# Editing an antibody Fv against a viral TIR domain-containing protein

The surface covered by the binder comprised a helix near the target's N terminus, the strand that follows it, the adjoining loops and the edge of another helix. The target was a TIR domain-containing protein from a viral metagenome, possibly represented here by just one domain. All structures and outcomes were computed, and none came from an assay.

Target sequence: MLWVNNNLLKYQKFRDIFRETFDGTFLDLSKVSPSQLANEVDSIINHHTNCCVFLGYLEPGWMLESSHQTRIRKLFRKFPVAITTHFIESLPFSWKNEIDTFYTDAPLNKNGKANSVNNGSSIQE

Starting Fv: VH: EVQLVESGGGLVQPGGSLRLSCAASGFTVSDYAMHWVRKAPGKGLEWVARIYAEAGIIRYADSVKGRFTISADTSKNTAYLQMNSLRAEDTAVYYCSREPFFAAYTLEYWGQGTLVTVSS VL: DIQMTQSPSSLSASVGDRVTITCRASQDIYNQLAWYQEKPGKAPKLLIYSADNLQSGVPSRFSGSRSGTDFTLTISSLQPEDFATYYCQQSASRVITFGQGTKVEIK

Residues are numbered sequentially along each chain, not by an antibody scheme. H: and L: mark the binder's heavy and light chains, and unprefixed residues belong to the target. A script chose the edits, and each trial was built on and compared with the baseline, the best design up to that point.

## 1. H:Tyr52Asp

Introducing H:Tyr52Asp was predicted to lower binding to the target. In CDR-H2, the tyrosine had rested against Gln12, Lys13 and Asp16 of the helix and hydrogen-bonded to the Lys13 backbone. The variant could not be placed reliably, but removing the ring and setting a carboxylate near Asp16 plausibly both hurt.

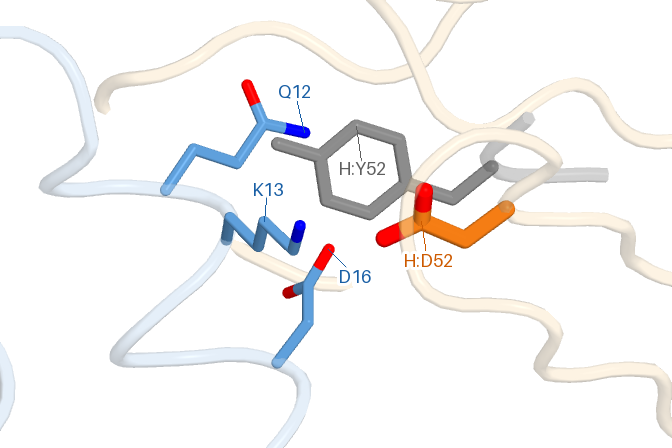
H:Tyr52Asp beside Gln12, Lys13 and Asp16, with the old side chain gray, the new one orange and target residues blue. These views use one predicted model apiece and draw its polar contacts as dashes; the text follows the consensus of the predictions, so the two can differ.

## 2. H:Tyr52His and L:Ser93Gln

H:Tyr52His with L:Ser93Gln greatly strengthened predicted binding, and the pair entered the baseline. Histidine kept the packing on Gln12, Lys13 and Asp16 but hydrogen-bonded to Asp16 instead of the Lys13 backbone. L:Gln93, in CDR-L3, retained the serine's backbone bond to Arg19, while L:Asn31 gained a hydrogen bond to the Asp28 backbone. A compact ring able to donate to an acid may have suited this site, although neither edit was tested alone.

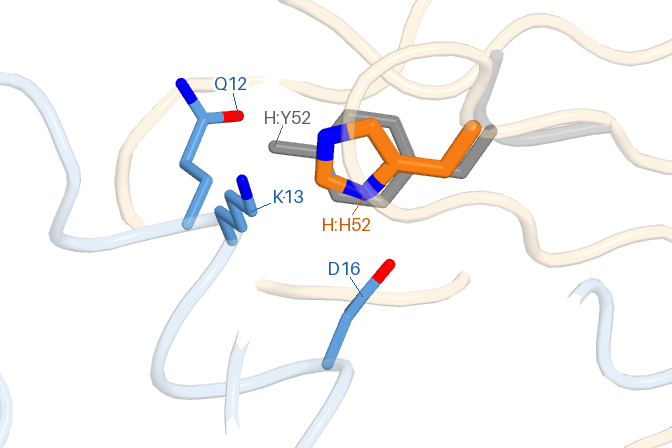
H:Tyr52His with Gln12, Lys13 and Asp16.

## 3. H:Arg50Leu and L:Asn53Trp

H:Arg50Leu with L:Asn53Trp seemed to diminish predicted affinity. The CDR-H2 arginine had formed a salt bridge with Asp16, whereas leucine only grazed Arg19 and Glu20. In CDR-L2, tryptophan packed on Lys31, which asparagine had scarcely reached, but L:Tyr49 lost its own contact with that lysine. Despite new contacts elsewhere, including an H:Glu54 salt bridge to Lys13, depriving Asp16 of its charged partner may have been the larger effect.

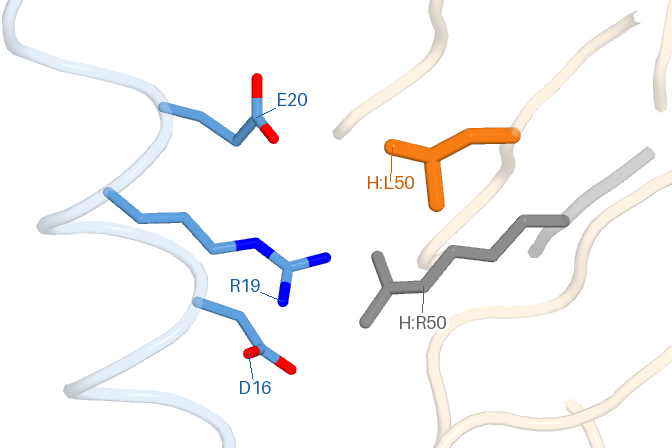
H:Arg50Leu with Asp16, Arg19 and Glu20.

## 4. H:Ile57His and H:Ile58Lys

With H:Ile57His and H:Ile58Lys on the binder, predicted binding fell far below the baseline, and no dependable pose emerged. Within CDR-H2, H:Ile57 had lain across Asp16, Ile17 and Glu20, while H:Ile58 only brushed the target's C-terminal tail. Losing an aliphatic fit against the helix was a plausible cause, but the lysine could also have contributed.

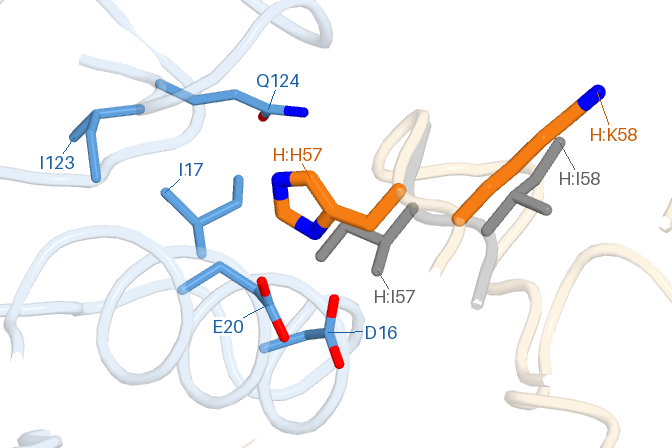
H:Ile57His and H:Ile58Lys with Asp16, Ile17, Glu20, Ile123 and Gln124.

## 5. L:Gln32Glu

Introducing L:Gln32Glu was predicted to lower binding sharply. This CDR-L1 glutamine had made only glancing contact with Arg19, Phe26 and Asp28. A glutamate there could be attracted by the arginine or repelled by the aspartate. With no reliable model of the complex, the contacts left the loss unexplained.

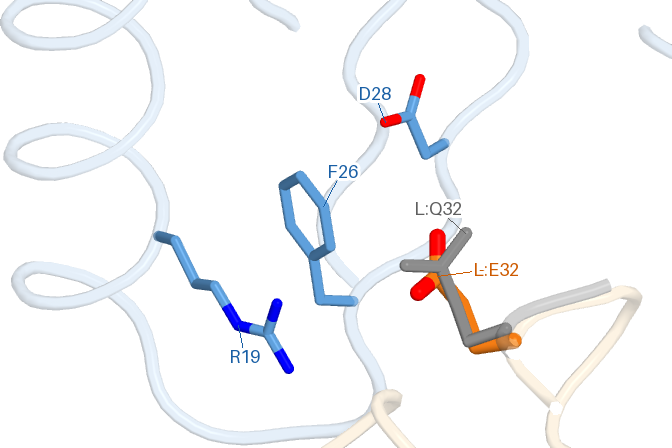
L:Gln32Glu with Arg19, Phe26 and Asp28.

## 6. H:Gly56Leu and L:Tyr30Val

H:Gly56Leu with L:Tyr30Val greatly weakened predicted binding. The CDR-H2 glycine had skimmed the target's tail, and leucine made no consistent contact. In CDR-L1, valine still packed on Leu27 and Leu29 but could not replace the tyrosine's hydrogen bond to Glu40. H:Tyr32 lost its packing on Gln12 and H:Phe101 on Tyr11, although H:Glu99 gained a salt bridge to Arg15. Either the missing hydroxyl or strain from replacing a loop glycine could have been responsible.

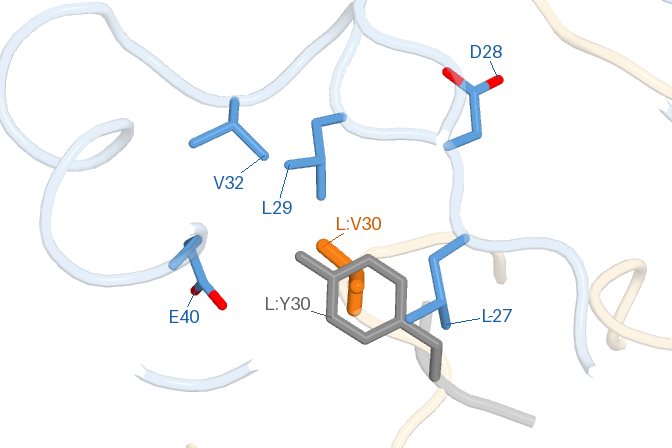
L:Tyr30Val with Leu27, Asp28, Leu29, Val32 and Glu40.

## 7. H:Ile58Leu and H:Tyr105Arg

H:Ile58Leu with H:Tyr105Arg seemed to diminish predicted affinity severely, leaving no credible pose. H:Ile58 had been marginal to the interface, whereas H:Tyr105, in CDR-H3, had packed on Arg19 and hydrogen-bonded to Glu20. A positive charge facing Arg19 was the more obvious liability, though its effect was not isolated.

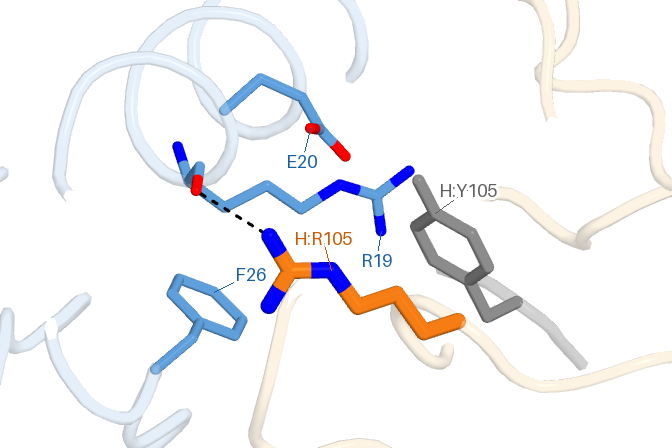
H:Tyr105Arg with Arg19, Glu20 and Phe26.

## 8. L:Asp28Asn and L:Arg94Tyr

With L:Asp28Asn and L:Arg94Tyr on the binder, predicted binding dropped steeply from the baseline, and the pose became uncertain. L:Asp28, in CDR-L1, had only grazed Thr25 and His48. L:Arg94, in CDR-L3, had formed salt bridges with Glu20 and Asp23 and hydrogen-bonded to the backbone of Arg19, Glu20 and Phe22. A neutral tyrosine could hardly reproduce this network at the helix's end, making it the likelier cause.

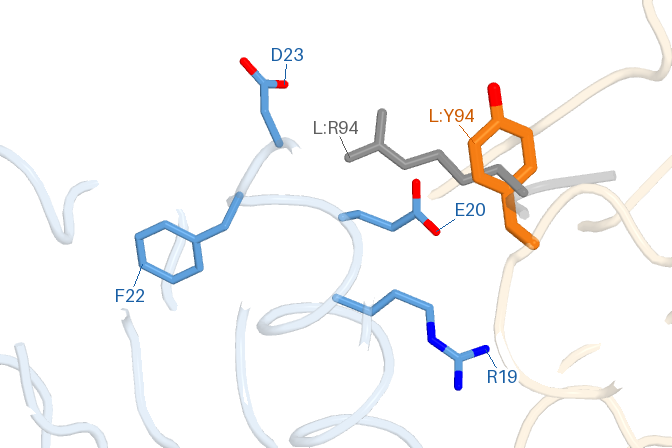
L:Arg94Tyr with Arg19, Glu20, Phe22 and Asp23.

## 9. H:Tyr32His

Introducing H:Tyr32His was predicted to lower binding greatly. The CDR-H1 tyrosine had packed on Gln12, and the variant yielded no trustworthy pose. The shorter histidine may have fallen short of Gln12, but so modest a contact did not explain the size of the loss.

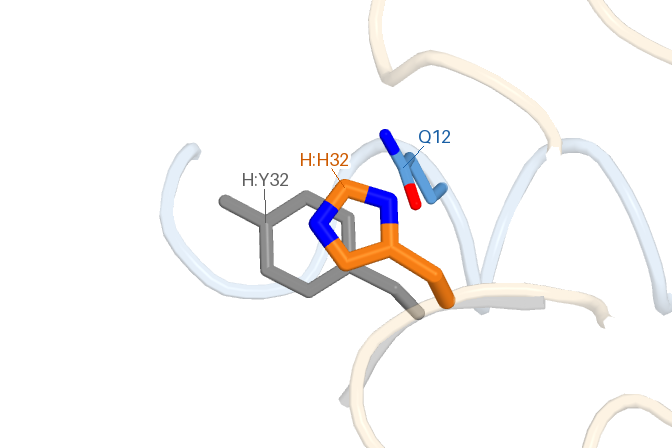
H:Tyr32His with Gln12.

## 10. H:Glu54Asp

H:Glu54Asp strengthened predicted binding and was carried into the baseline. This CDR-H2 residue kept its salt bridge to Lys10 but no longer packed on Lys13. No added contact accounted for the gain. The shorter side chain may have held the same charge pair with less loss of flexibility.

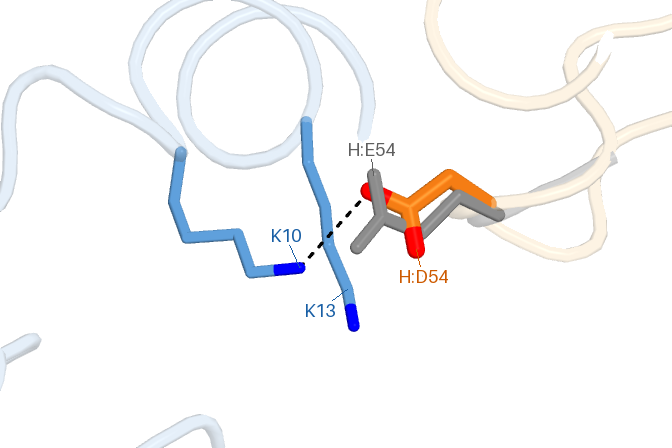
H:Glu54Asp with Lys10 and Lys13.

## 11. H:Pro100Leu and L:Gln32Glu

H:Pro100Leu with L:Gln32Glu seemed to leave predicted affinity intact, and neither edit was kept. Leucine in CDR-H3, like proline, only skimmed Gln12 and Arg15. The glutamate now formed a salt bridge with Arg19, while L:Gln93 lost its backbone bond to that residue, perhaps offsetting the gain. The contrast with trial 5 suggested that the glutamate's effect depended on the rest of the binder.

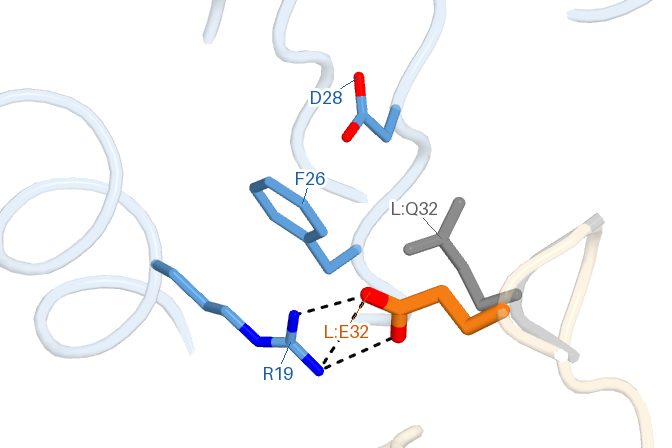
L:Gln32Glu with Arg19, Phe26 and Asp28.

## 12. H:Tyr32Arg and L:Ala92Pro

With H:Tyr32Arg and L:Ala92Pro on the binder, predicted binding stayed about level, and the baseline stood. Arginine packed on Gln12 as tyrosine had, while the CDR-L3 proline gave up alanine's faint contact with Arg19 and Phe26. Taken with trial 9, this hinted that reach mattered more than aromaticity opposite Gln12.

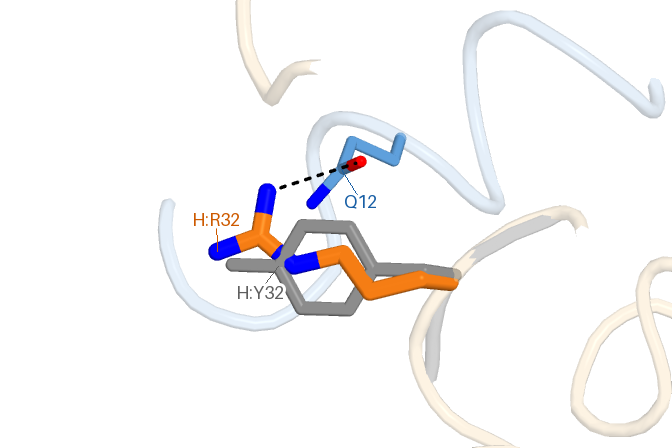
H:Tyr32Arg with Gln12.

## 13. H:Tyr105Met

Introducing H:Tyr105Met was predicted to leave binding essentially intact, and the edit was not retained. In this baseline the tyrosine packed on Arg19 without bonding to Glu20, and methionine reproduced that packing. An uncharged side chain large enough to lie against the arginine apparently sufficed.

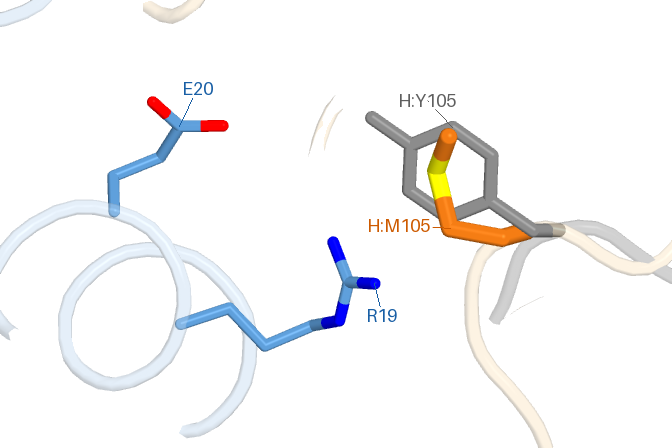
H:Tyr105Met with Arg19 and Glu20.

## 14. H:His52Lys and L:Ser91Phe

H:His52Lys with L:Ser91Phe weakened predicted binding drastically, and no convincing pose remained. Lysine replaced the ring that had packed on the helix and bonded to Asp16, bringing a positive charge near Lys13. Phenylalanine added bulk in CDR-L3, where the serine's backbone had bonded to Arg19. Either repulsion or crowding could have disrupted the interface.

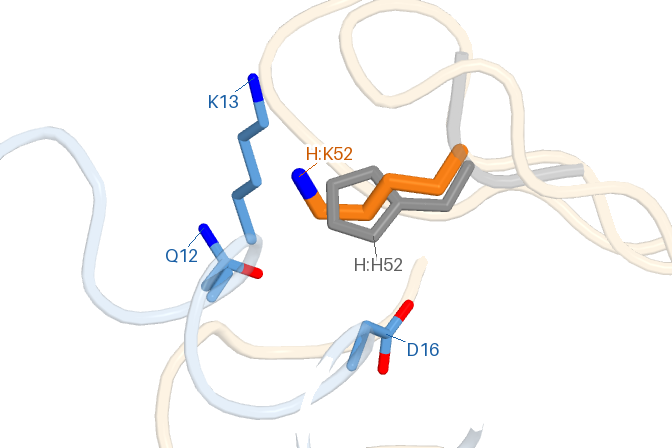
H:His52Lys, laid onto the earlier design's pose, with Gln12, Lys13 and Asp16.

## 15. L:Gln32Glu and L:Ser91Gly

L:Gln32Glu with L:Ser91Gly seemed to enhance predicted affinity, and both edits joined the baseline. The glutamate formed a salt bridge with Arg19 despite lying close to Asp28, and glycine preserved the backbone bond to Arg19. An unfavorable approach of H:Glu99 to Asp16 disappeared, as did packing by H:Ala104 on Arg15 and L:Tyr30 on Glu40. Glycine may have made room for the charge pair, but it was never tested alone.

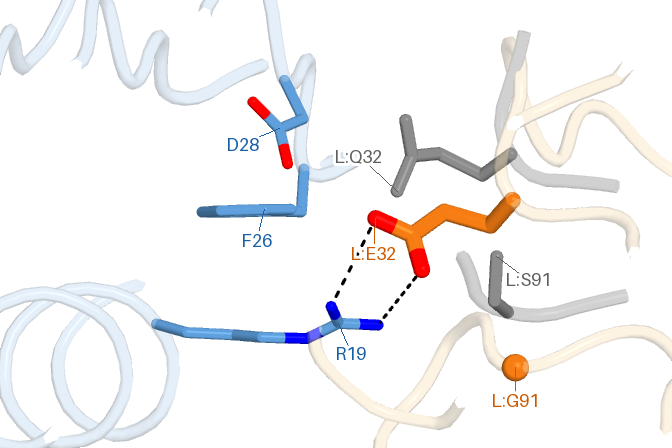
L:Gln32Glu and L:Ser91Gly with Arg19, Phe26 and Asp28.

## 16. H:His52Tyr and L:Arg94Thr

With H:His52Tyr and L:Arg94Thr on the binder, predicted binding ended far below the baseline. The restored tyrosine bonded to the Lys13 backbone again, forfeiting the bond to Asp16. Threonine merely brushed Arg19 and Glu20, so the arginine's salt bridges and hydrogen bonds were gone. H:Phe101 also lost contact with Tyr11, and H:Phe102 its backbone bond to Arg15. The result agreed with trials 2 and 8 without apportioning the loss between the edits.

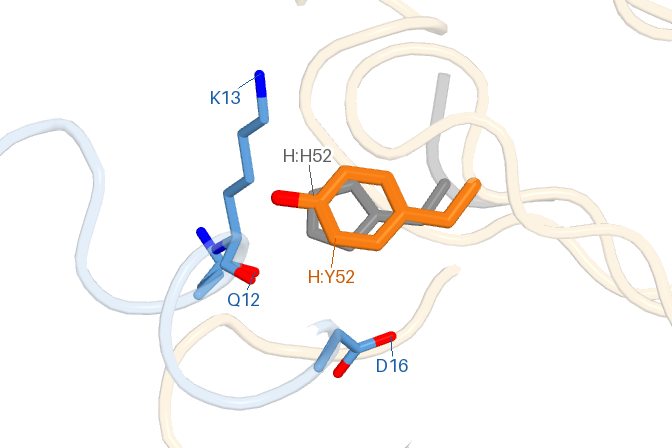
H:His52Tyr with Gln12, Lys13 and Asp16.

## 17. H:Asp54Tyr and L:Asn31Lys

Introducing H:Asp54Tyr and L:Asn31Lys was predicted to lower binding greatly, and the complex could not be modelled with confidence. The aspartate had paired with Lys10 and bonded through its backbone to Lys13, while the CDR-L1 asparagine had bonded to the Asp28 backbone. Tyrosine removed the charge and lysine the short amide, so either could have mattered.

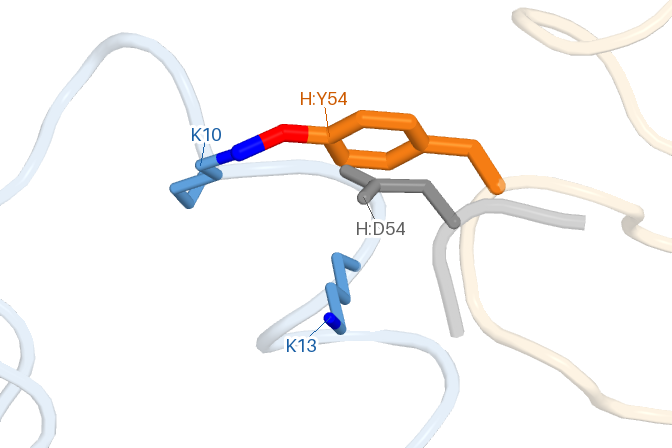
H:Asp54Tyr with Lys10 and Lys13.

## The final design and what the target favored

The best design overall came from trial 15. It carried H:Tyr52His, H:Glu54Asp, L:Gln32Glu, L:Ser91Gly and L:Ser93Gln, and was predicted to bind far better than the starting Fv, with a confidently modelled interface.

Final Fv: VH: EVQLVESGGGLVQPGGSLRLSCAASGFTVSDYAMHWVRKAPGKGLEWVARIHADAGIIRYADSVKGRFTISADTSKNTAYLQMNSLRAEDTAVYYCSREPFFAAYTLEYWGQGTLVTVSS VL: DIQMTQSPSSLSASVGDRVTITCRASQDIYNELAWYQEKPGKAPKLLIYSADNLQSGVPSRFSGSRSGTDFTLTISSLQPEDFATYYCQQGAQRVITFGQGTKVEIK

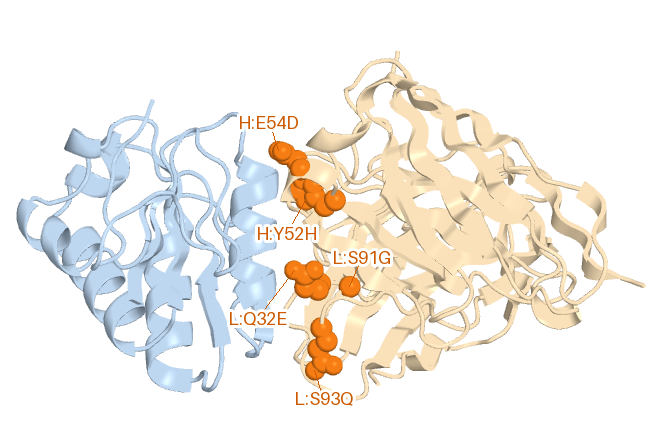
The whole final complex, with the target pale blue, the binder pale orange and side chains that differ from the start as orange spheres.

The predictions favored a binder that matched the alternating charges in and around the helix. On the heavy chain, this meant a short acid at H:54 for Lys10, histidine at H:52 and arginine at H:50 for Asp16, and H:Arg59, which was never varied, for Glu20. On the light chain, L:Arg94 engaged Glu20, Asp23 and the nearby backbone. Glutamate at L:32 paired with Arg19, but improved predicted binding only alongside glycine at L:91.

Around these charges, the models favored isoleucine at H:57, tyrosine or methionine at H:105, and a far-reaching side chain at H:32. H:Phe101 and H:Phe102, also unvaried, packed on Tyr11 and Lys31 respectively, while L:Tyr30 and L:Asn31 held the strand and its adjoining loop.

The clearest changes to avoid were aspartate at H:52 and histidine at H:32. Paired edits also argued, less directly, against removing the charge at H:50, H:54 or L:94, placing a positive charge at H:52 or H:105, and adding bulk at H:56 or L:91.